Client: My target is a bacterial response regulator receiver domain-containing protein: MSELNFVLYVEDDPDIQMVAQMALEVVGGLALRACSSGREAVDAAQACQPDLILLDVMMPDMDGPTTLAALRQLPGTANTPVIFMTAKVQAAEVAHYKTLGAIGVIAKPFDPMQLAQQVRQLWQEAGL

The starting binder is a nanobody, numbered sequentially along its chain: QLQLVESGGGLVQAGGSMRLSCAASRNDRIFFMGWHRQAPGKQRELVAKILGDKLFYADSVKGRFTISRDNTKNTVYLQMNSLKVEDTAVYYCAAYSSDENEYYWGQGTQVTVSS

This is the structural model for those sequences.
């Protein structure tokens, strides 16, 4: 039975990244590897095995879906659950990300006091 | 728009002390407040932050700097003791407003530590 302890978080905006890191680590009690690009995330994933990937959709050069495809080629993250973070959370967009294999989507901007709870809820709903 | 106003910087001799202040222009619900610094030719780095009753410090300042907050004024303070020449930088106040879900930076205040 797996527990949610360690999250690979990918976000290119350094200010948003710091807020989410504080929300996930301090409020949520999760261990975090924060990456500032899809390329950095792929490099980091070669050295770690996160329980969950929390992944921004809109990033320069290597967007969230492209980053996920690359992470799925690595043995440590090939089957790791993913949650996308995006400003577009209408039903069609959410359905699209689920066809890519996401267990859910979290809206941006997010409430930093609720972010970890949202992540844990999606984790639980996915039966993990 | 929320504004952060730093004060208290200036010139100080090594081994001395200095206190920085940062006041928010509105009485927003603030997720955290803190201080970053940028030395010449270096990237901006976290110095200290406060989230509720939790305090966080960069390793380079632990034991020398103390962050505190007055929530009645939305004001954060940085008490800097045992200052070193390496502490010379522009110090920036930062805050995240939960009411707007937005990150704000001050204009910065110069701290210069002379040997």
């Amino acid at each position: 039975m797996s527990e949610l302890n360690f999250v690979l978080y990918v976000e290119d905006d350094p200010d948003i990244q710091m807020v989410a890191q504080m929300a996930l680590e301090v409020v949520g009690g999760l261990a975090l590897r924060a990456c500032s690009s899809g390329r950095e995330a792929v490099d980091a994933a070669q050295a770690c095995q996160p329980d969950l990937i929390l992944l921004d959709v809109m990033m320069p050069d290597m967007d969230g879906p492209t980053t996920l495809a690359a992470l799925r080629q690595l043995p440590g993250t090939a089957n790791t659950p993913v949650i996308f973070m995006t400003a577009k959370v209408q039903a069609a967009e959410v359905a699209h990300y689920k066809t890519l294999g996401a267990i859910g989507v979290i809206a941006k901007p997010f409430d930093p006091m609720q972010l970890a709870q949202q992540v844990r809820q999606l984790w639980q709903e996915a039966g993990l | 728009q929320l504004q952060l106003v730093e004060s208290g910087g200036g010139l100080v001799q090594a081994g001395g002390s200095m206190r920085l202040s940062c006041a928010a222009s509105r009485n927003d619900r603030i997720f955290f407040m803190g201080w970053h610094r940028q030395a010449p030719g270096k990237q901006r780095e976290l110095v200290a932050k406060i989230l509720g009753d939790k305090l966080f410090y960069a390793d380079s300042v632990k034991g020398r700097f103390t962050i505190s907050r007055d929530n009645t004024k939305n004001t954060v303070y940085l008490q800097m003791n045992s200052l070193k020449v390496e502490d010379t930088a522009v110090y920036y106040c930062a805050a995240y407003s939960s009411d707007e879900n937005e990150y704000y930076w001050g204009q910065g205040t110069q701290v210069t530590v002379s040997s």

How does it sit?

Consultant: The structures and binding effects here all come from computation, not measurement. The nanobody covers a largely hydrophobic, mostly helical patch. Its CDR1 and CDR2 loops gather around target Met22, CDR3 reaches target Val19 and Pro112, and framework Trp105 hydrogen-bonds to target Asp15. This design is our reference until a variant outranks it.

Client: We begin with p.Phe31Arg/p.Tyr96Trp. CDR1's Phe31 touches target Val19, Met22, Ala23, Val27, Pro112 and Met113, while CDR3's Tyr96 shares Val19 and Pro112. Is binding up, down or flat?

Consultant: Down, by prediction, with no reliable pose. Burying arginine's charge could be costly, but this round cannot separate the replacements.

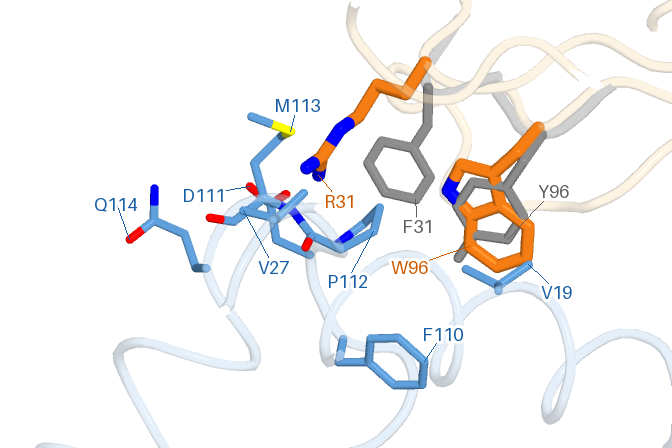
Binder p.Phe31Arg/p.Tyr96Trp overlaid on the reference pose, with old side chains gray, new ones orange and target residues, including Val19 and Pro112, blue. The close-ups each come from a single predicted structure, whose polar contacts are dashed; the text counts only contacts that most of the models share.

Client: In CDR2, Lys49 touches target Met22, and Phe56 touches target Met22 and Val26. Is p.Lys49Trp/p.Phe56Val an upgrade?

Consultant: No, a predicted downgrade. The new contacts are uncertain: tryptophan may crowd the site, or valine may cover too little of it.

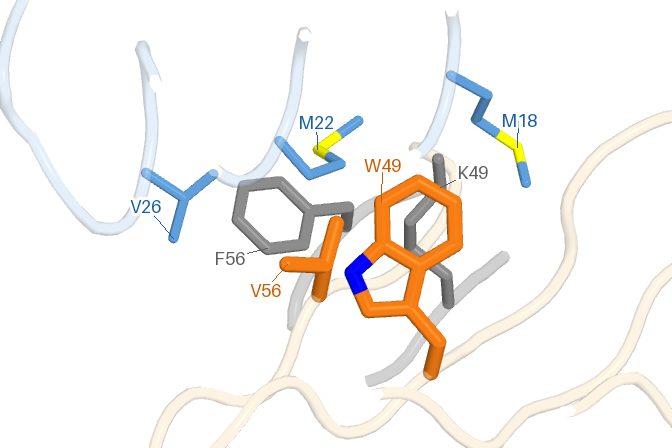
Binder p.Lys49Trp/p.Phe56Val beside target Met18, Met22 and Val26.

Client: Does p.Lys49Gly, removing that side chain from target Met22, sacrifice binding strength?

Consultant: No, predicted strength is roughly preserved, and the reference stays. The pose is unclear, but the lysine seems to contribute little.

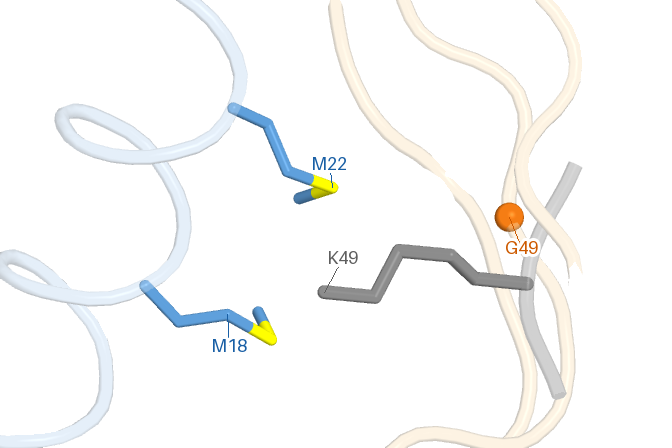
Binder p.Lys49Gly beside target Met18 and Met22.

Client: CDR2's Lys54 rests against target Val26. Could you help me understand how p.Lys54Ile affects recognition?

Consultant: Recognition is predicted to suffer. Isoleucine would seem a natural neighbour for valine, and without a dependable pose the loss goes unexplained.

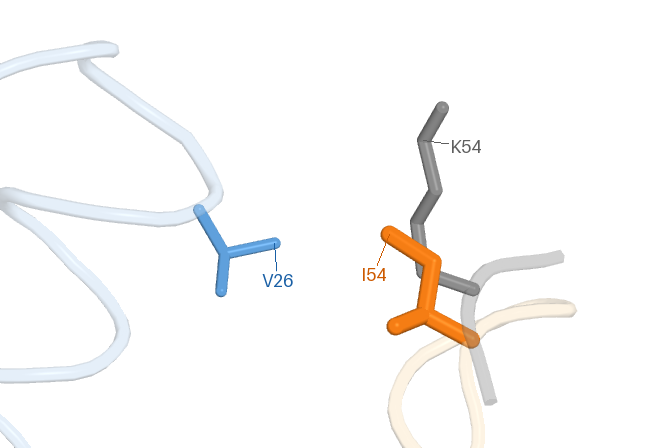
Binder p.Lys54Ile beside target Val26.

Client: CDR1's Phe32 lies against target Met18, Val19 and Met22. Would you estimate that p.Phe32Ile strengthens, weakens or preserves binding?

Consultant: Weakens, by the computed estimate. Isoleucine's placement is uncertain, but a flat ring may suit those methionines better than a branched chain.

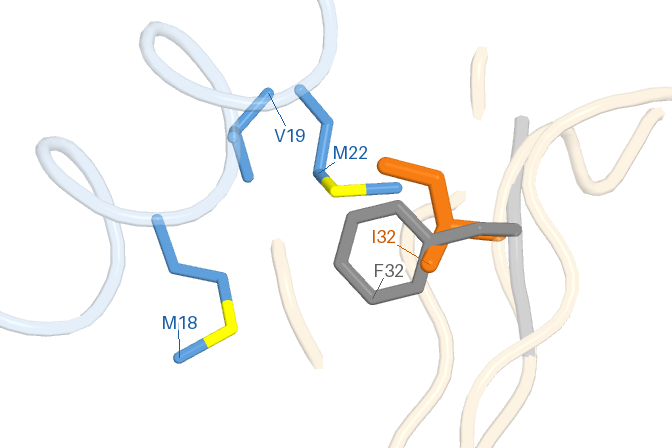
Binder p.Phe32Ile overlaid on the reference pose near target Met18, Val19 and Met22.

Client: Back to binder Phe31 and Tyr96, which share target Val19 and Pro112. In your opinion, does p.Phe31Pro/p.Tyr96Glu push affinity up or down?

Consultant: Down, as modelled, with no trustworthy pose. Both aromatic rings go, proline may distort CDR1, and glutamate brings charge to a nonpolar surface. Any of these could matter.

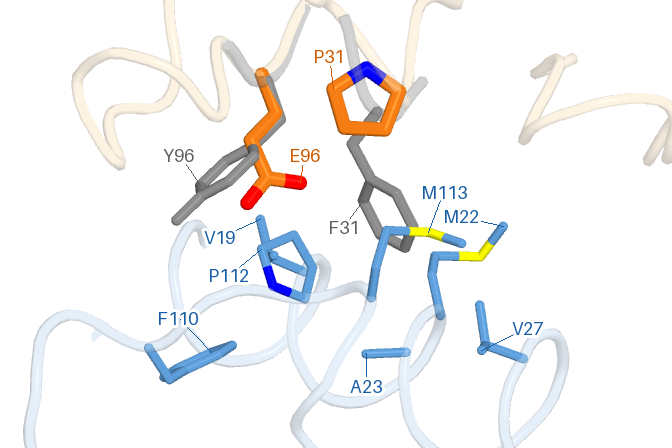
Binder p.Phe31Pro/p.Tyr96Glu overlaid on the reference pose near target Val19, Met22 and Pro112.

Client: With p.Phe31Leu, the side chain between target Met22 and Pro112 stays hydrophobic. Is binding up, down or flat?

Consultant: Down, the prediction says. The geometry is unresolved, but leucine may be too small to fill the ring's space.

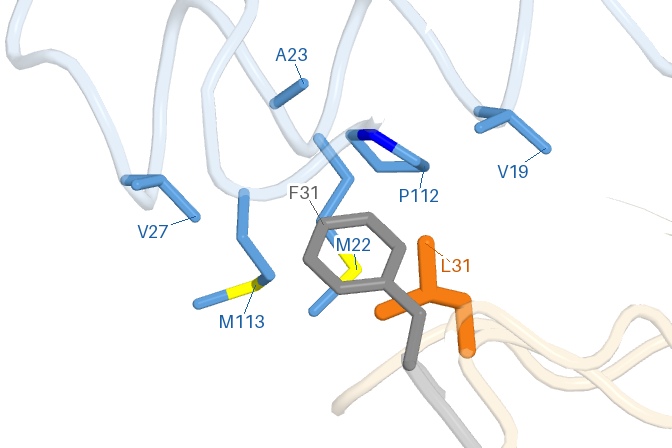
Binder p.Phe31Leu among target Val19, Met22, Ala23, Val27, Pro112 and Met113.

Client: Is p.Phe31Met, in that same hydrophobic cluster, an upgrade?

Consultant: No, a computed downgrade, again without a firm pose. Flexible methionine also falls short, suggesting that the ring's shape matters beyond its hydrophobicity.

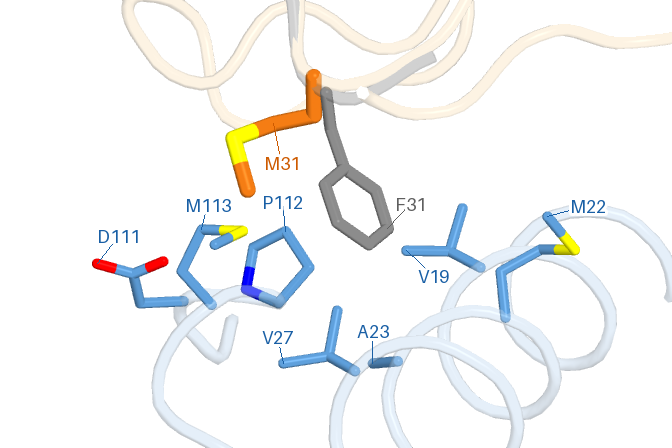
Binder p.Phe31Met overlaid on the reference pose near target Val19, Val27 and Met113.

Client: Binder Phe32 and Lys49 both touch target Met22. Does p.Phe32Trp/p.Lys49Met sacrifice binding strength?

Consultant: Yes, predicted strength is sacrificed, and the contacts are uncertain. Since position 49 tolerates glycine, I suspect tryptophan's bulk, though neither replacement appears alone.

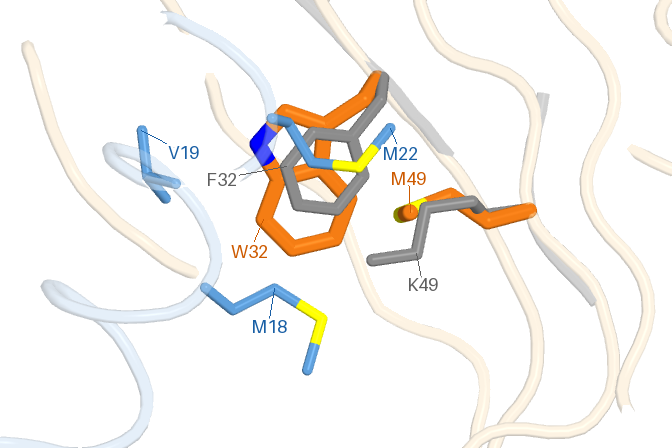
Binder p.Phe32Trp/p.Lys49Met overlaid on the reference pose near target Met18, Val19 and Met22.

Client: I wonder how p.Phe31Glu affects recognition, given the ring's contacts with target Val19, Val27 and their neighbours.

Consultant: Modelled recognition suffers. No convincing pose emerges, but a carboxylate would probably shed water there without gaining a polar partner.

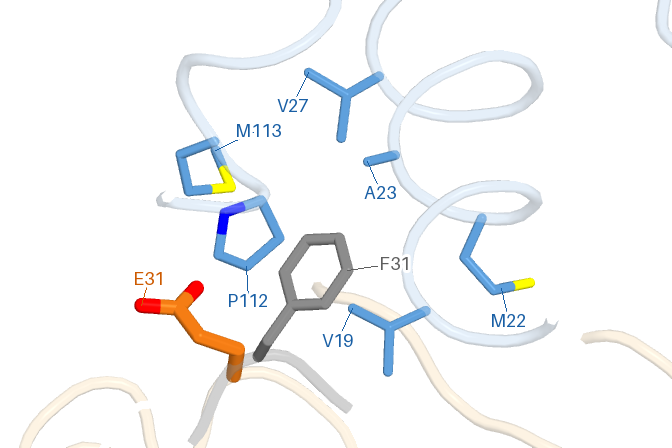
Binder p.Phe31Glu overlaid on the reference pose near target Val19, Val27 and Pro112.

Client: CDR3's Ser98 only grazes target Pro112. What is your best estimate of binding with p.Ser98Leu: stronger, weaker or preserved?

Consultant: Stronger, by prediction, so this becomes the reference. Leucine settles against target Pro112 and Met113, probably burying nonpolar surface that small, polar serine leaves exposed.

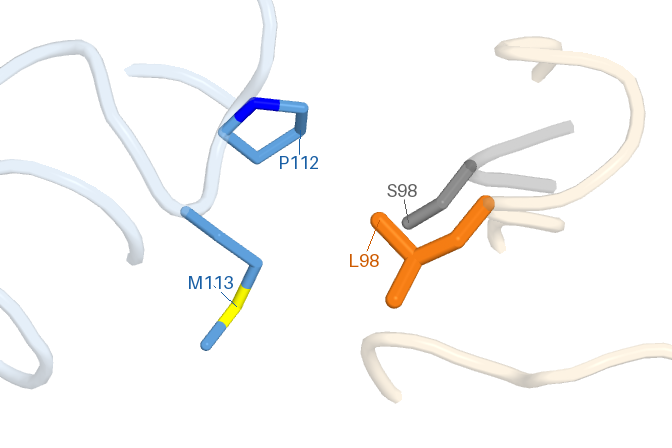
Binder p.Ser98Leu beside target Pro112 and Met113.

Client: CDR3's Tyr103 contacts target Asp15 and Val19. I'd welcome your opinion on whether p.Tyr103His pushes affinity up or down.

Consultant: Down, as computed. Histidine keeps target Asp15 but loses Val19, and binder Trp105 loses both its hydrogen bond and its packing with Asp15. The more polar ring may support this edge of the interface less well.

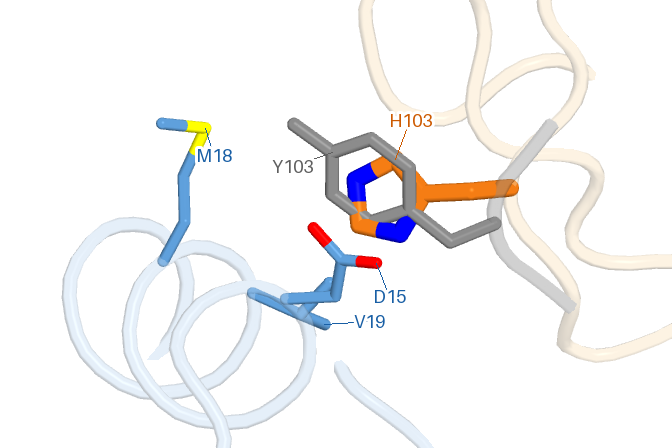
Binder p.Tyr103His beside target Asp15, Met18 and Val19.

Client: And p.Tyr103Leu, replacing the same tyrosine against target Asp15 and Val19: up, down or flat?

Consultant: Predicted binding is up, and Leu103 joins Leu98 in the reference. It touches target Asp15 and Met18, although neither it nor binder Phe32 now reaches Val19. Histidine also loses that valine, so the difference may be leucine's hydrophobic fit against Met18, with the binder's Trp105 hydrogen bond intact.

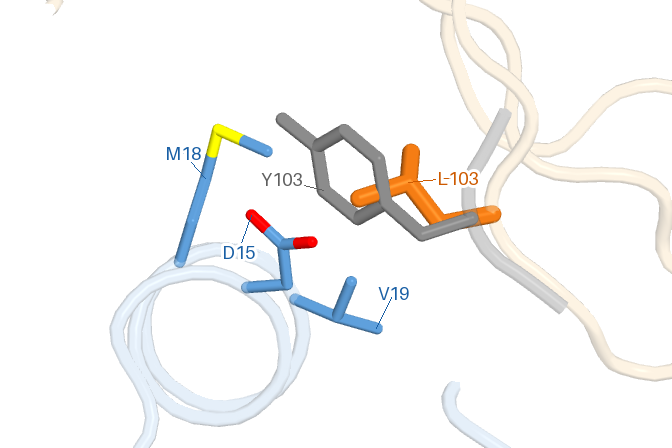
Binder p.Tyr103Leu beside target Asp15, Met18 and Val19.

Client: CDR3's Asn101 hydrogen-bonds to the backbone of target Phe110. Is p.Asn101Arg an upgrade?

Consultant: Yes, a predicted upgrade, and it carries forward. Arginine bonds to the backbone of target Pro109 instead and lies along Pro109, Phe110 and Asp111. Covering that loop apparently outweighs binder Phe32 losing touch with target Met18.

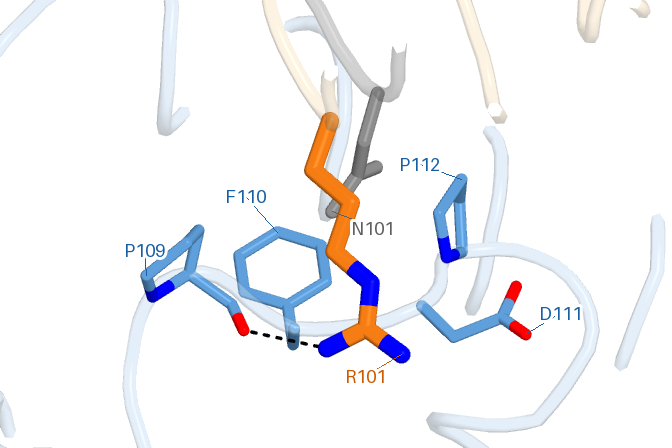
Binder p.Asn101Arg beside target Pro109, Phe110, Asp111 and Pro112.

Client: CDR2's Leu51 sits against target Met22 and Val26. Does p.Leu51Lys sacrifice binding strength?

Consultant: Yes, a great deal of predicted strength is lost. Lysine cannot be placed reliably, but its charge probably suits this greasy stretch of helix poorly.

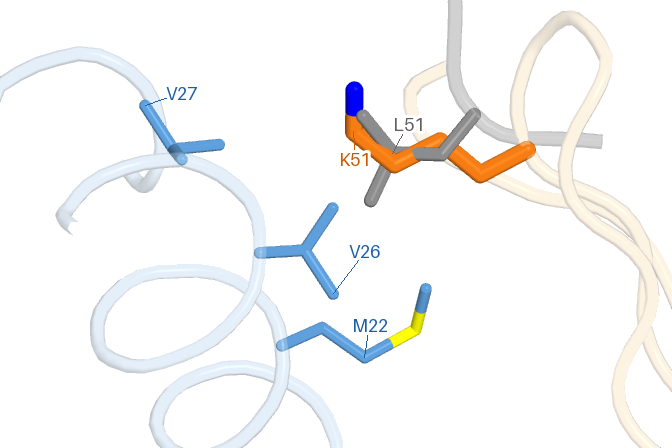
Binder p.Leu51Lys beside target Met22, Val26 and Val27.

Client: Binder Tyr96 touches target Val19 and Pro112, and in the current reference also hydrogen-bonds to the target's Phe110 backbone. Can you help me understand the effect of p.Tyr96Trp alone on recognition?

Consultant: Recognition suffers badly in the prediction. Tryptophan keeps the packing but loses the hydrogen bond, while target Met18 regains binder Phe32 and loses binder Trp105. The missing tyrosine hydroxyl is a likely cause, though extra bulk may contribute.

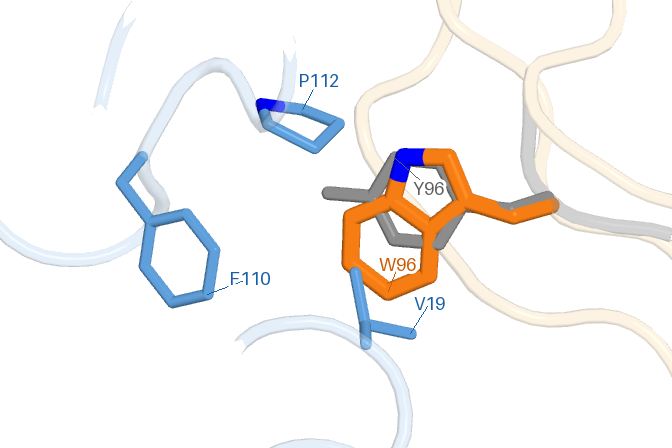
Binder p.Tyr96Trp beside target Val19, Phe110 and Pro112.

Client: CDR3's Glu100 has no consistent target contact, while Arg101 lies along target Pro109 to Asp111 with its backbone hydrogen bond. By your estimate, does p.Glu100Asp/p.Arg101Leu strengthen, weaken or preserve binding?

Consultant: Strengthens, by the computed estimate, and both replacements enter the reference. Leu101 covers the same target residues without the hydrogen bond, and Asp100 still finds no steady partner. Packing may therefore matter more than charge or hydrogen bonding at 101, but neither replacement can take sole credit.

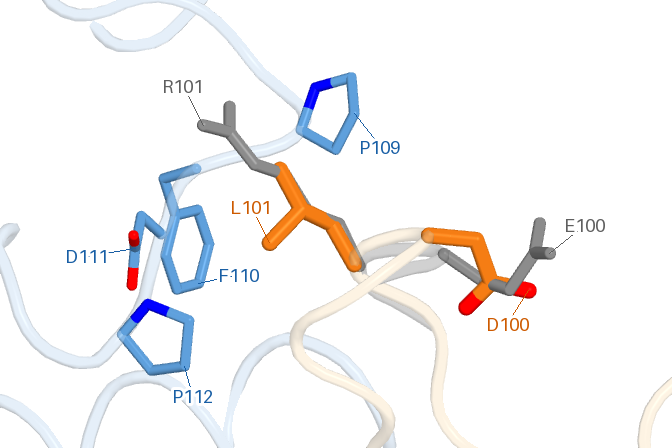
Binder p.Glu100Asp/p.Arg101Leu beside target Pro109, Phe110, Asp111 and Pro112.

Client: Which design ranks best overall?

Consultant: The one carrying p.Ser98Leu/p.Glu100Asp/p.Asn101Leu/p.Tyr103Leu, all in CDR3, which is predicted to bind far better than the start: QLQLVESGGGLVQAGGSMRLSCAASRNDRIFFMGWHRQAPGKQRELVAKILGDKLFYADSVKGRFTISRDNTKNTVYLQMNSLKVEDTAVYYCAAYSLDDLELYWGQGTQVTVSS

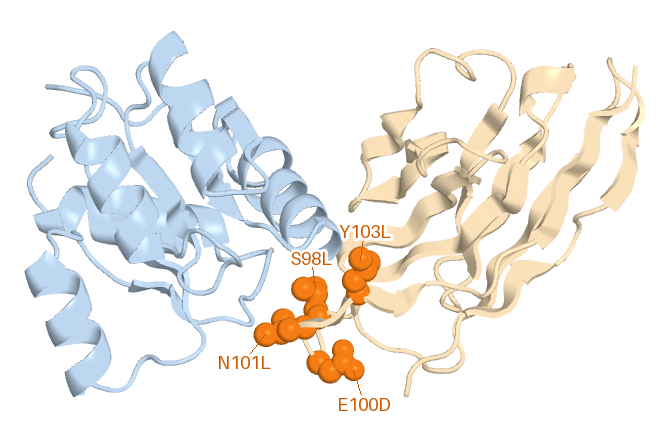
The whole final complex, with the target pale blue, the binder pale orange and side chains that differ from the start as orange spheres.

Client: So what does this target want from a binder?

Consultant: The predictions favor an aromatic core bordered by leucines, and the final interface is modelled with confidence. Binder Phe31 bridges the target's helical face and its Pro112 and Met113, where leucine, methionine and glutamate all fare worse. Binder Phe32 covers target Met18 and Met22, Leu51 supplies nonpolar contact with target Met22 and Val26, and Tyr96 combines packing with a hydrogen bond to the target's Phe110 backbone.

Around that core, they favor Leu98 against target Pro112 and Met113, and a side chain at 101, such as leucine or arginine, that can lie along target Pro109 to Asp111. Binder Leu103 meets target Asp15, Met18 and, in the final model, Val19, while binder Trp105 keeps its hydrogen bond to Asp15.

They disfavor glutamate at binder position 31, isoleucine at 32, histidine at 103 and, most strongly, lysine at 51 or tryptophan at 96. Added hydrophobicity is no guarantee either, as isoleucine at 54 shows. It appears to help where the side chain fits a nonpolar patch and leaves the aromatic core in place.